User: How does a nanobody grip a site where hydrophobic helix and strand side chains lie among charged ones, so that covering the first risks burying the second? The target is an enoyl-CoA hydratase/isomerase family protein from Pseudonocardiaceae.

Target sequence: MLDLEERDGVAVIHLHGRGHNRLDTQLLWRLAAAMEFVGPSRPVVLTGHRATFAIGAEVAPPGAGDLLAAQDTALRAVSGHPAPVIAAVNGDAIDTGFALAAAADFRLMERGLIGTVFSPRGAAPLSAAARELVHSAFVRCGVPTPSGALAFTAAEVESAGFVERPRRVAHLLDEAVRHARGIVRIPQQA

Starting nanobody: QVQLVESGGGLVQAGGSLRLSCAVSGRTPSNPAVGWFRQAPGKEREFVATIEWLFEITLYADSVKGRFTISRDTAKNMVFLQMNSLKIEDTALYYCAVLDLSRGGDVKNAADYDYWGQGTQVTVSS

Modelled complex:
Amino acid sequence: MLDLEERDGVAVIHLHGRGHNRLDTQLLWRLAAAMEFVGPSRPVVLTGHRATFAIGAEVAPPGAGDLLAAQDTALRAVSGHPAPVIAAVNGDAIDTGFALAAAADFRLMERGLIGTVFSPRGAAPLSAAARELVHSAFVRCGVPTPSGALAFTAAEVESAGFVERPRRVAHLLDEAVRHARGIVRIPQQA
Amino acid sequence: QVQLVESGGGLVQAGGSLRLSCAVSGRTPSNPAVGWFRQAPGKEREFVATIEWLFEITLYADSVKGRFTISRDTAKNMVFLQMNSLKIEDTALYYCAVLDLSRGGDVKNAADYDYWGQGTQVTVSS
């Protein structure tokens, strides 16, 4: 499920995925459609639900190909969006959710873990776009070749310069909207 | 070419309800947004609501949020605007319009919509 609202000219997309906000094929297609719907000139804030920003979906054969295609489509739509995209990371951003946060231009992180985790059912599948974003994010966090699954606290990735923290408790979304507006405030002078 | 025909307008007392319909025909874009705009006498056209056809992603003007609901029927190629708790300020000529999302554009900006209907009048009396 995906909800869209507007706040002060900024499109706010709320991700309400099944389970613990999993980025399954349907949610990823809806996200890609939402990015097109908001249009190229509108800044975007992406945020999750409750304690989770977004996490990877489990794969049942034969659905892996469709999931990977949906990941590429949605992640490219976010990373290629011409107006500013802010990730308001309200909680856990794991696997595909880590890639999604990395696809934004700016990340404001309130709490939770961000990175990759071990899955007892095997590695979560990542598309080519997701793997590139995850690798780039690990480089920016100072760990270009992790030896296995690796996740960070908000404080750790703030220390690395990958995210910023909200100035005030419980003002994550308001601050994200202000950041999105601030990036588009370009001086009008020649 | 896309053709749009609005219907369902009329006279209604404040607090009442109306349901507007927009029949969409012709060669529609593969990924359209269908929007409702309104224009009161002496004022510019104003965004009311819009819906993305494939996944029903919706957006509303603040002035109508919670009172108006946009929906679509894919089998009939129709878009509806359910208007509840109508106010005198809702009096206007209501237009439906189509935007081809593949060409880009701002779904709230009337100038970015490619095809327009003729409008249906809604008059709210006290």
């Amino acid at each position: 499920m995906l909800d869209l609202e507007e706040r002060d000219g900024v499109a706010v997309i709320h991700l309400h995925g099944r389970g613990h906000n999993r980025l399954d094929t349907q949610l990823l297609w809806r996200l890609a459609a939402a990015m097109e719907f908001v249009g190229p000139s509108r800044p975007v804030v992406l945020t999750g639900h409750r304690a989770t920003f977004a996490i990877g979906a489990e794969v049942a054969p034969p659905g892996a190909g469709d999931l990977l295609a949906a990941q590429d489509t949605a992640l490219r739509a976010v990373s290629g969006h011409p107006a500013p995209v802010i990730a308001a990371v309200n909680g856990d951003a794991i696997d595909t959710g880590f890639a999604l946060a990395a696809a934004a231009d700016f990340r404001l992180m309130e709490r939770g873990l961000i990175g990759t985790v071990f899955s007892p059912r095997g590695a979560a599948p990542l598309s080519a776009a997701a793997r590139e974003l995850v690798h780039s994010a690990f480089v920016r966090c100072g760990v270009p070749t992790p030896s296995g699954a690796l996740a960070f606290t908000a404080a750790e990735v703030e220390s690395a310069g990958f995210v910023e923290r909200p100035r005030r408790v419980a003002h994550l979304l308001d601050e994200a909207v202000r950041h999105a507006r601030g990036i588009v405030r370009i001086p009008q002078q020649a | 070419q896309v053709q749009l025909v609005e219907s369902g307008g009329g006279l209604v007392q404040a607090g009442g309800s109306l349901r507007l319909s927009c029949a969409v025909s012709g060669r529609t874009p593969s990924n359209p947004a269908v929007g409702w705009f309104r224009q009161a006498p002496g004022k510019e056209r104003e965004f009311v609501a819009t819906i993305e056809w494939l996944f029903e992603i919706t957006l509303y003007a603040d002035s109508v949020k919670g009172r108006f609901t946009i929906s679509r029927d894919t089998a009939k190629n129709m878009v509806f605007l359910q208007m509840n708790s109508l106010k005198i300020e809702d009096t206007a000529l209501y237009y439906c319009a189509v935007l081809d999302l593949s060409r880009g554009g701002d779904v709230k900006n009337a100038a970015d919509y490619d095809y327009w209907g003729q409008g249906t009048q809604v008059t709210v009396s006290s």

Reply: It has to fit the nonpolar surface while leaving the charges with partners or water. Every structure and outcome here is computed, and none is measured. Numbering runs sequentially along each chain, without an antibody scheme. Substitutions are in the binder, and each mutant is compared with the parent, the best design so far.

User: If Leu59Thr were the only difference from the starting design, would binding remain the same?

Reply: No, it is predicted to fall sharply. Leu59, in CDR2, rests against the target's Glu5 and Phe37, whereas the mutant has no reliable pose. Threonine is probably too short and polar to replace it.

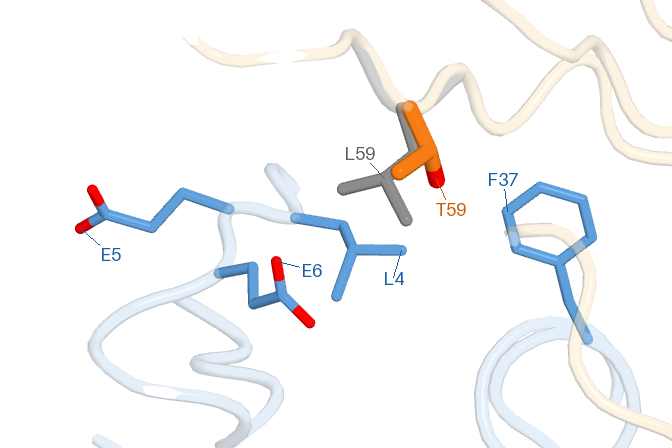
Leu59Thr overlaid on the parent's pose near target Glu5 and Phe37, with the old side chain gray, the new one orange and target residues blue. Throughout, dashed lines are the polar contacts of just the one model drawn; the description keeps to bonds found in a majority of the models.

User: Is Asn31Glu+Val107Gly predicted to bind more weakly than the parent, or more strongly?

Reply: Much more weakly, in the model, with no dependable pose. In the parent, CDR1's Asn31 hydrogen-bonds to target Glu36, and CDR3's Val107 touches target Phe37. Charge repulsion or lost packing could be responsible.

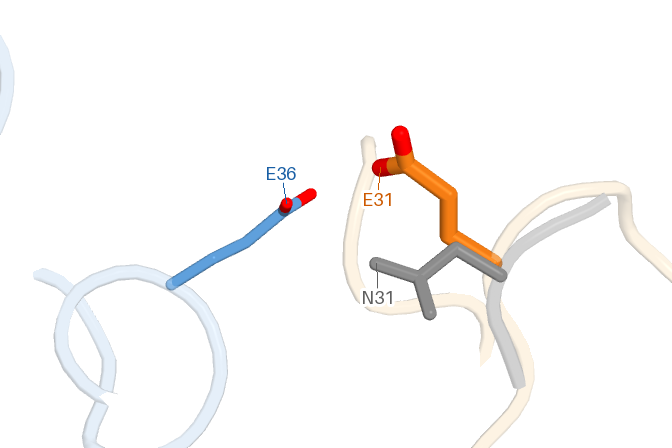
Asn31Glu overlaid on the parent's pose beside target Glu36.

User: Does Ile57Trp+Val107Pro hurt or help?

Reply: It helps in the predictions, and becomes the parent. In CDR2, Trp57 keeps isoleucine's contacts with target Leu4, Ala33, Ala34 and Phe37, extends to Leu2 and Arg30, and hydrogen-bonds to Leu2's backbone. Pro107 adds target Val38 to its Phe37 contact. Binder Asp106 gains a hydrogen bond to target Ser41, though backbone bonds to target Arg30 and Glu36 disappear. This mutant alone cannot apportion the credit.

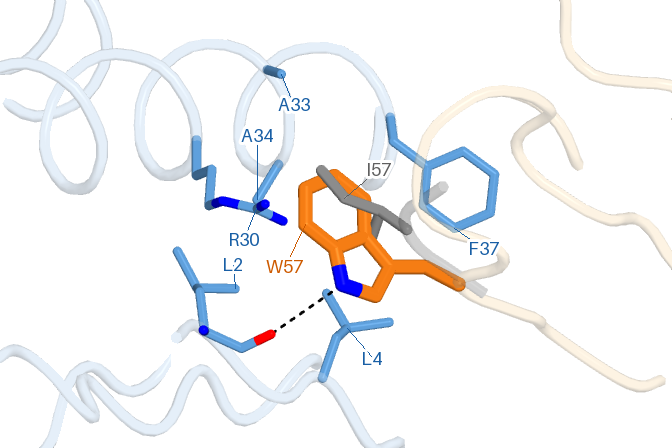
Ile57Trp among target Leu2, Leu4, Arg30, Ala33, Ala34 and Phe37.

User: Does Asn31Ser+Gly105Tyr compromise binding?

Reply: Yes, severely, in the model, which finds no convincing pose. Serine may fall short of Asn31's partner, target Glu36. Alternatively, tyrosine may not fit where CDR3's Gly105 grazes target Glu36, Gly39 and Pro40.

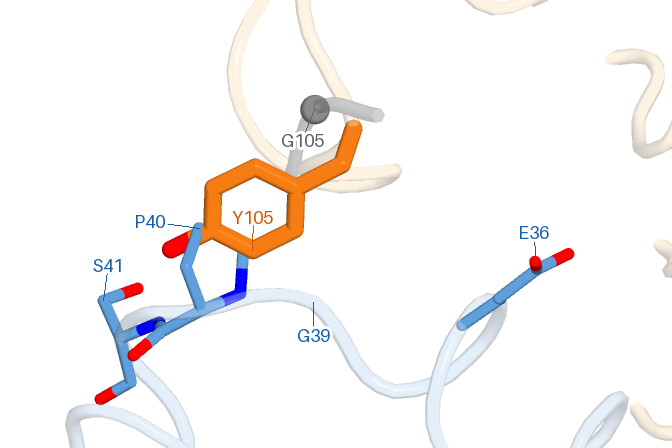
Gly105Tyr overlaid on the parent's pose near target Glu36, Gly39, Pro40 and Ser41.

User: What's the outcome of Leu59Val+Gly105Gln?

Reply: A large predicted reduction, with no settled pose. Valine shortens a side chain now lying against target Glu6 and Phe37, while glutamine adds bulk beside the target's loop. Either could be costly.

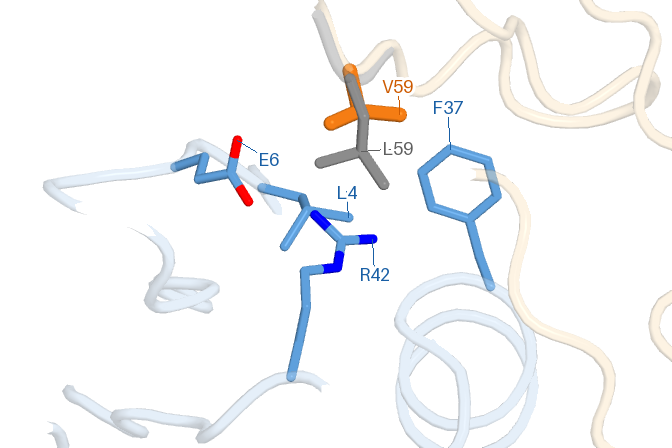
Leu59Val near target Leu4, Glu6, Phe37 and Arg42.

User: With Thr58Leu+Pro107Leu, would binding stay the same?

Reply: No, a steep drop is expected, and the pose is uncertain. CDR2's Thr58 only brushes the target, while Pro107 sits against target Phe37 and Val38. Leucine might crowd that spot or loosen CDR3, but neither substitution is isolated.

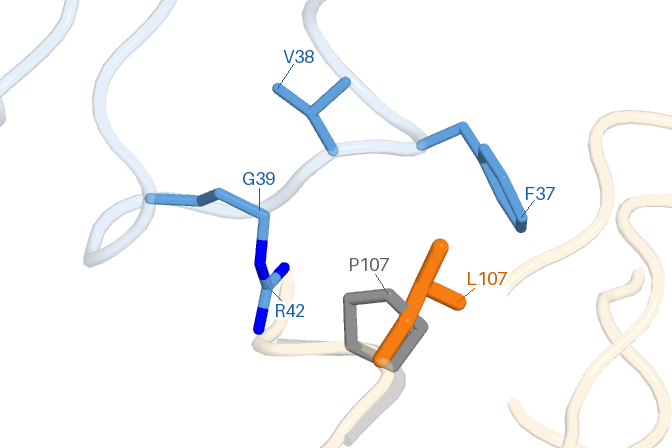
Pro107Leu overlaid on the parent's pose near target Phe37, Val38, Gly39 and Arg42.

User: Is predicted binding weaker or stronger with Glu52His?

Reply: Stronger, as modelled, and the substitution is carried forward. Both side chains at this CDR2 position contact target Phe37, and Pro107 loses target Val38, so contacts alone don't explain the gain. A largely neutral ring plausibly suits a phenyl neighbor better than a carboxylate does.

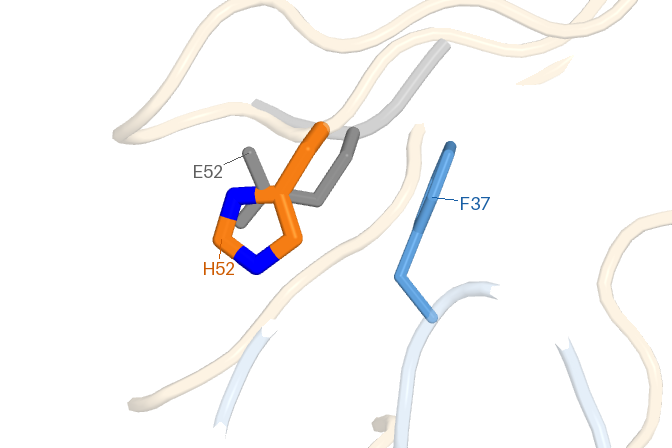
Glu52His beside target Phe37.

User: Does Thr50Tyr hurt or help?

Reply: It hurts badly in the model. Tyrosine retains this CDR2 position's contact with target Phe37 and hydrogen-bonds to its backbone. However, binder Ala33 loses Phe37, and binder Phe55 and Trp57 lose target Ala33 and Arg30, respectively. The bulky ring seems to displace its neighbors.

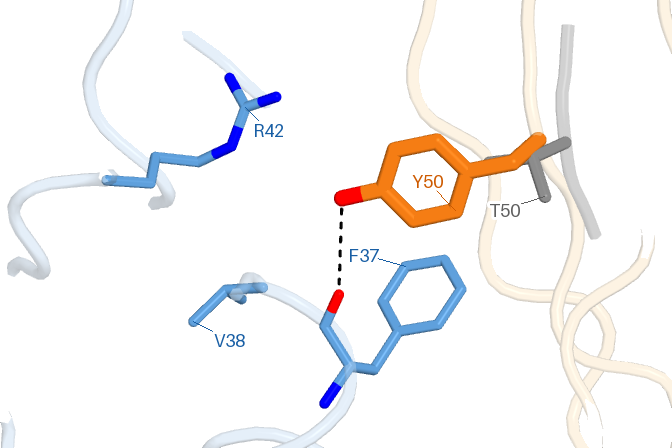
Thr50Tyr near target Phe37, Val38 and Arg42.

User: Does Phe55Tyr+Glu56Gly compromise binding?

Reply: No, it's a predicted improvement, and the new parent. Tyr55 lies against target Arg30 and Ala33 just as phenylalanine does, and neither residue at 56 makes a lasting contact. The contacts leave the gain unexplained, though glycine might ease the CDR2 turn.

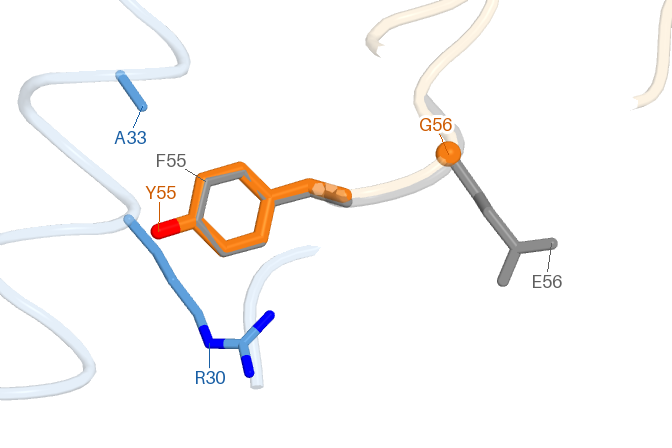
Phe55Tyr+Glu56Gly with target Arg30 and Ala33.

User: What comes of Trp57Leu?

Reply: A large reduction in modelled binding. Leucine holds only target Ala34 and Phe37, giving up Leu2, Leu4, Arg30, Ala33 and the backbone hydrogen bond. The salt bridge from framework Lys65 to target Glu6 also goes. Hydrophobicity alone appears insufficient here.

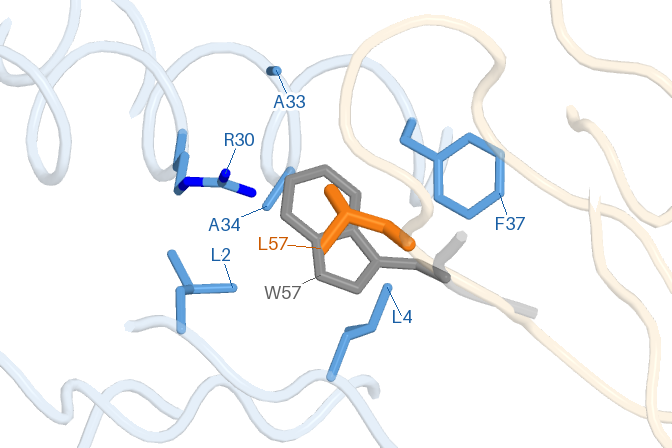
Trp57Leu among target Leu2, Leu4, Arg30, Ala33, Ala34 and Phe37.

User: Would Thr50Lys+Trp57Gly leave binding unchanged?

Reply: No, it is predicted to plunge, leaving no credible pose. Glycine removes the indole spanning the target's strand and helix, while lysine puts a long, charged side chain where threonine meets target Phe37. Both may contribute.

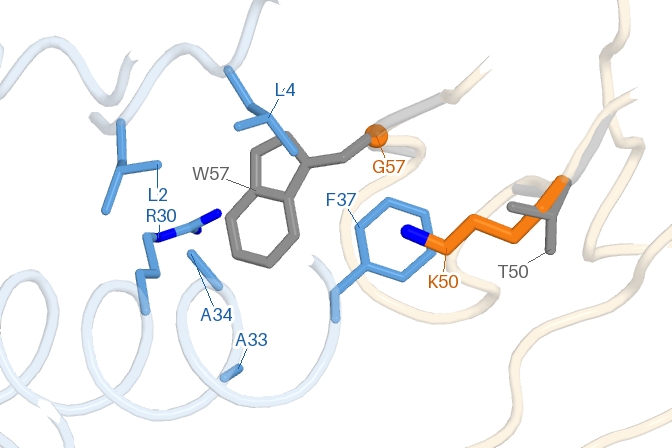
Thr50Lys+Trp57Gly overlaid on the parent's pose near target Leu2, Leu4, Arg30 and Phe37.

User: Is Leu101Gly expected to be weaker or stronger?

Reply: Probably neither; the two are predicted to be roughly equal, and the parent stays. CDR3's Leu101 touches target Phe37, whereas glycine merely skims target Glu36. Pro107 regains target Val38, perhaps compensating. The leucine seems dispensable.

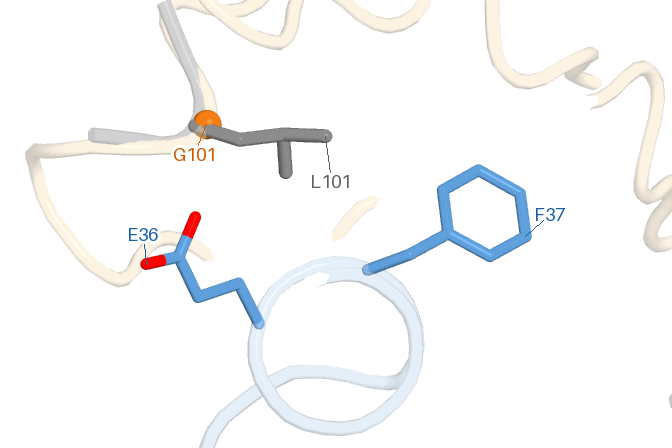
Leu101Gly near target Glu36 and Phe37.

User: Does Trp57Ile hurt or help?

Reply: It hurts greatly, by prediction. Isoleucine covers target Leu4, Ala33, Ala34 and Phe37, but misses Leu2 and Arg30 and cannot offer the indole's hydrogen bond. Binder Leu59 also slips off Phe37. This suggests that tryptophan contributes to the earlier paired gain.

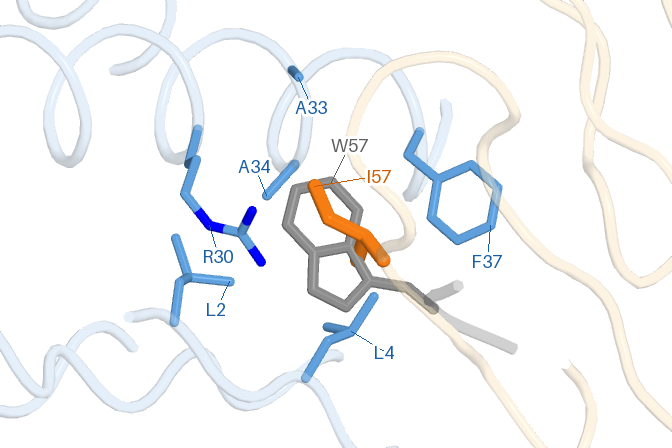
Trp57Ile among target Leu2, Leu4, Arg30, Ala33, Ala34 and Phe37.

User: Does Leu101Pro compromise binding?

Reply: No, computed binding improves, and this becomes the parent. Position 101 trades target Phe37 for Glu36, Pro107 shifts from Phe37 to Val38, and binder Asn31 loses its hydrogen bond to Glu36. Since glycine is neutral here, the benefit may come from proline stiffening CDR3 rather than from removing leucine.

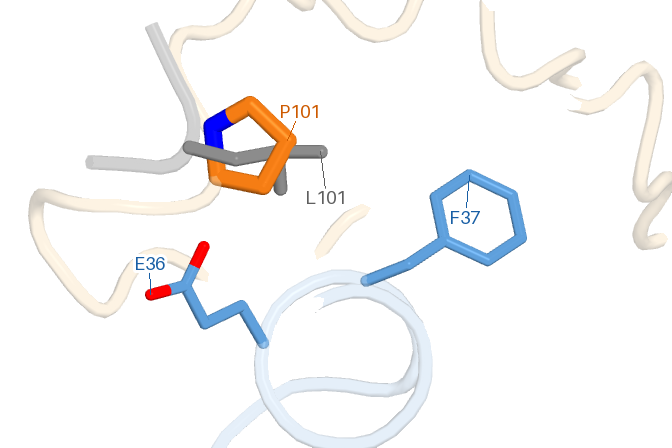
Leu101Pro near target Glu36 and Phe37.

User: What's the outcome of Ala33Tyr?

Reply: A severe predicted reduction, without a trustworthy pose. The binder's Ala33, in CDR1, sets its methyl group against target Phe37, and there is probably no room for a ring.

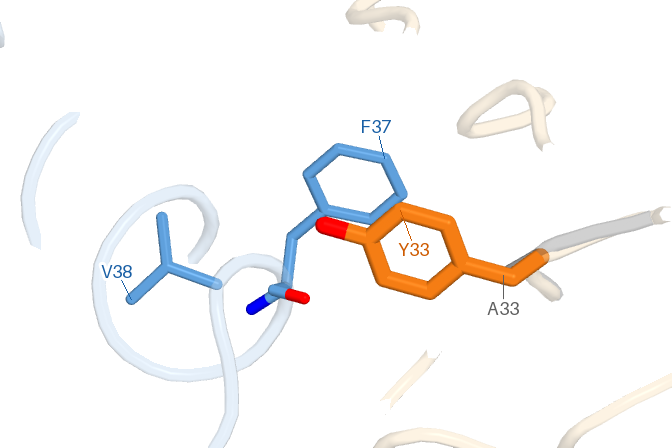
Binder Ala33Tyr overlaid on the parent's pose near target Phe37 and Val38.

User: With Pro101 in place, would Trp57Ile leave binding the same?

Reply: No, the model again shows a large decrease. Isoleucine reaches only target Leu4, Ala34 and Phe37, and binder Leu59 and Lys65 lose their hold on the target. A new backbone hydrogen bond from Tyr55 to target Arg30 apparently cannot compensate.

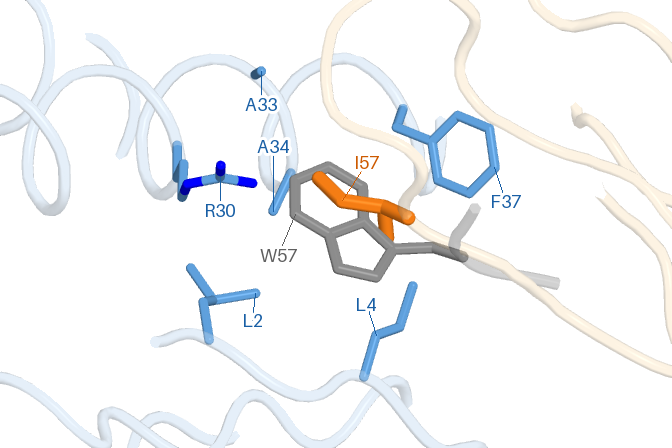
Trp57Ile in the Pro101 background, among target Leu2, Leu4, Arg30, Ala33, Ala34 and Phe37.

User: Is modelled binding weaker or stronger with Thr58Asp?

Reply: Weaker, the predictions say. Threonine just grazes target Phe37, and aspartate has no persistent contact. So small a change explains little, though aspartate may disfavor the backbone shape between Trp57 and Leu59.

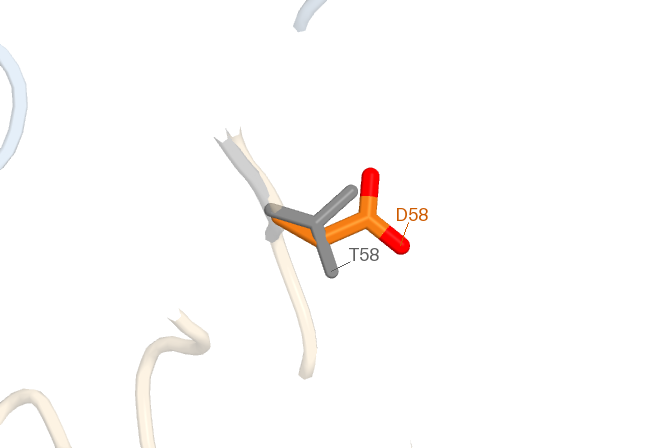
Thr58Asp, with no target residue close enough to be drawn.

User: Does Leu59Val+Gly104Ser hurt or help?

Reply: It is predicted to hurt considerably. Valine keeps target Phe37 but loses Glu6, while CDR3's position 104 skirts target Pro40 with either residue. Every mutant shortening Leu59 fares poorly, which points toward valine, though serine cannot be cleared.

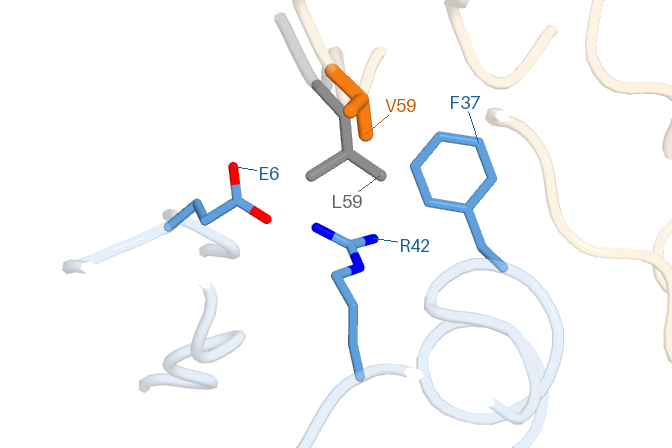
Leu59Val near target Glu6, Phe37 and Arg42.

User: Which design comes out best overall?

Reply: The one carrying Glu52His+Phe55Tyr+Glu56Gly+Ile57Trp+Leu101Pro+Val107Pro. Its predicted binding is far better than the starting design's, and its interface is modelled with confidence.

Final sequence: QVQLVESGGGLVQAGGSLRLSCAVSGRTPSNPAVGWFRQAPGKEREFVATIHWLYGWTLYADSVKGRFTISRDTAKNMVFLQMNSLKIEDTALYYCAVLDPSRGGDPKNAADYDYWGQGTQVTVSS

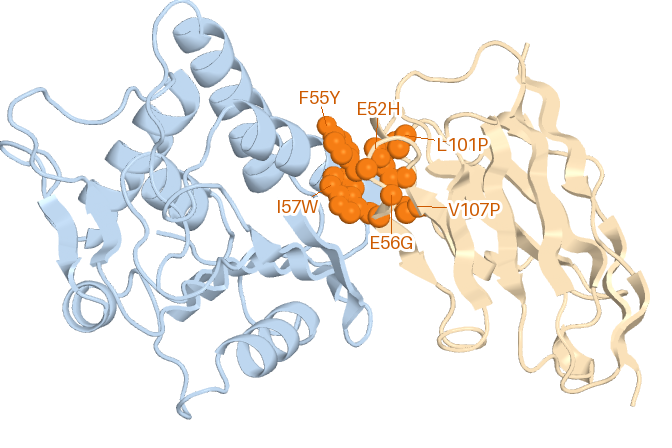
The whole final complex, with the target pale blue, the binder pale orange and side chains that differ from the start as orange spheres.

User: What does this target want from a binder?

Reply: The predictions favor a close-fitting enclosure for target Phe37, with small binder residues at 33 and 50, histidine over glutamate at 52, and leucine's reach at 59. They strongly favor Trp57, which spans strand and helix and hydrogen-bonds to the backbone of target Leu2, with an aromatic neighbor at 55 against target Arg30 and Ala33.

In CDR3, they favor proline at 101, while Pro107 is retained without a separate test. Charges find partners around this core: binder Lys65 and Lys108 pair with target Glu6, and binder Asp106 with target Arg42, though these pairs are not tested directly.

They argue against bulk at binder positions 33 and 50, smaller side chains at 57 and 59, and aspartate at 58. Enlarging Gly105 also looks risky, though that evidence comes only from paired substitutions.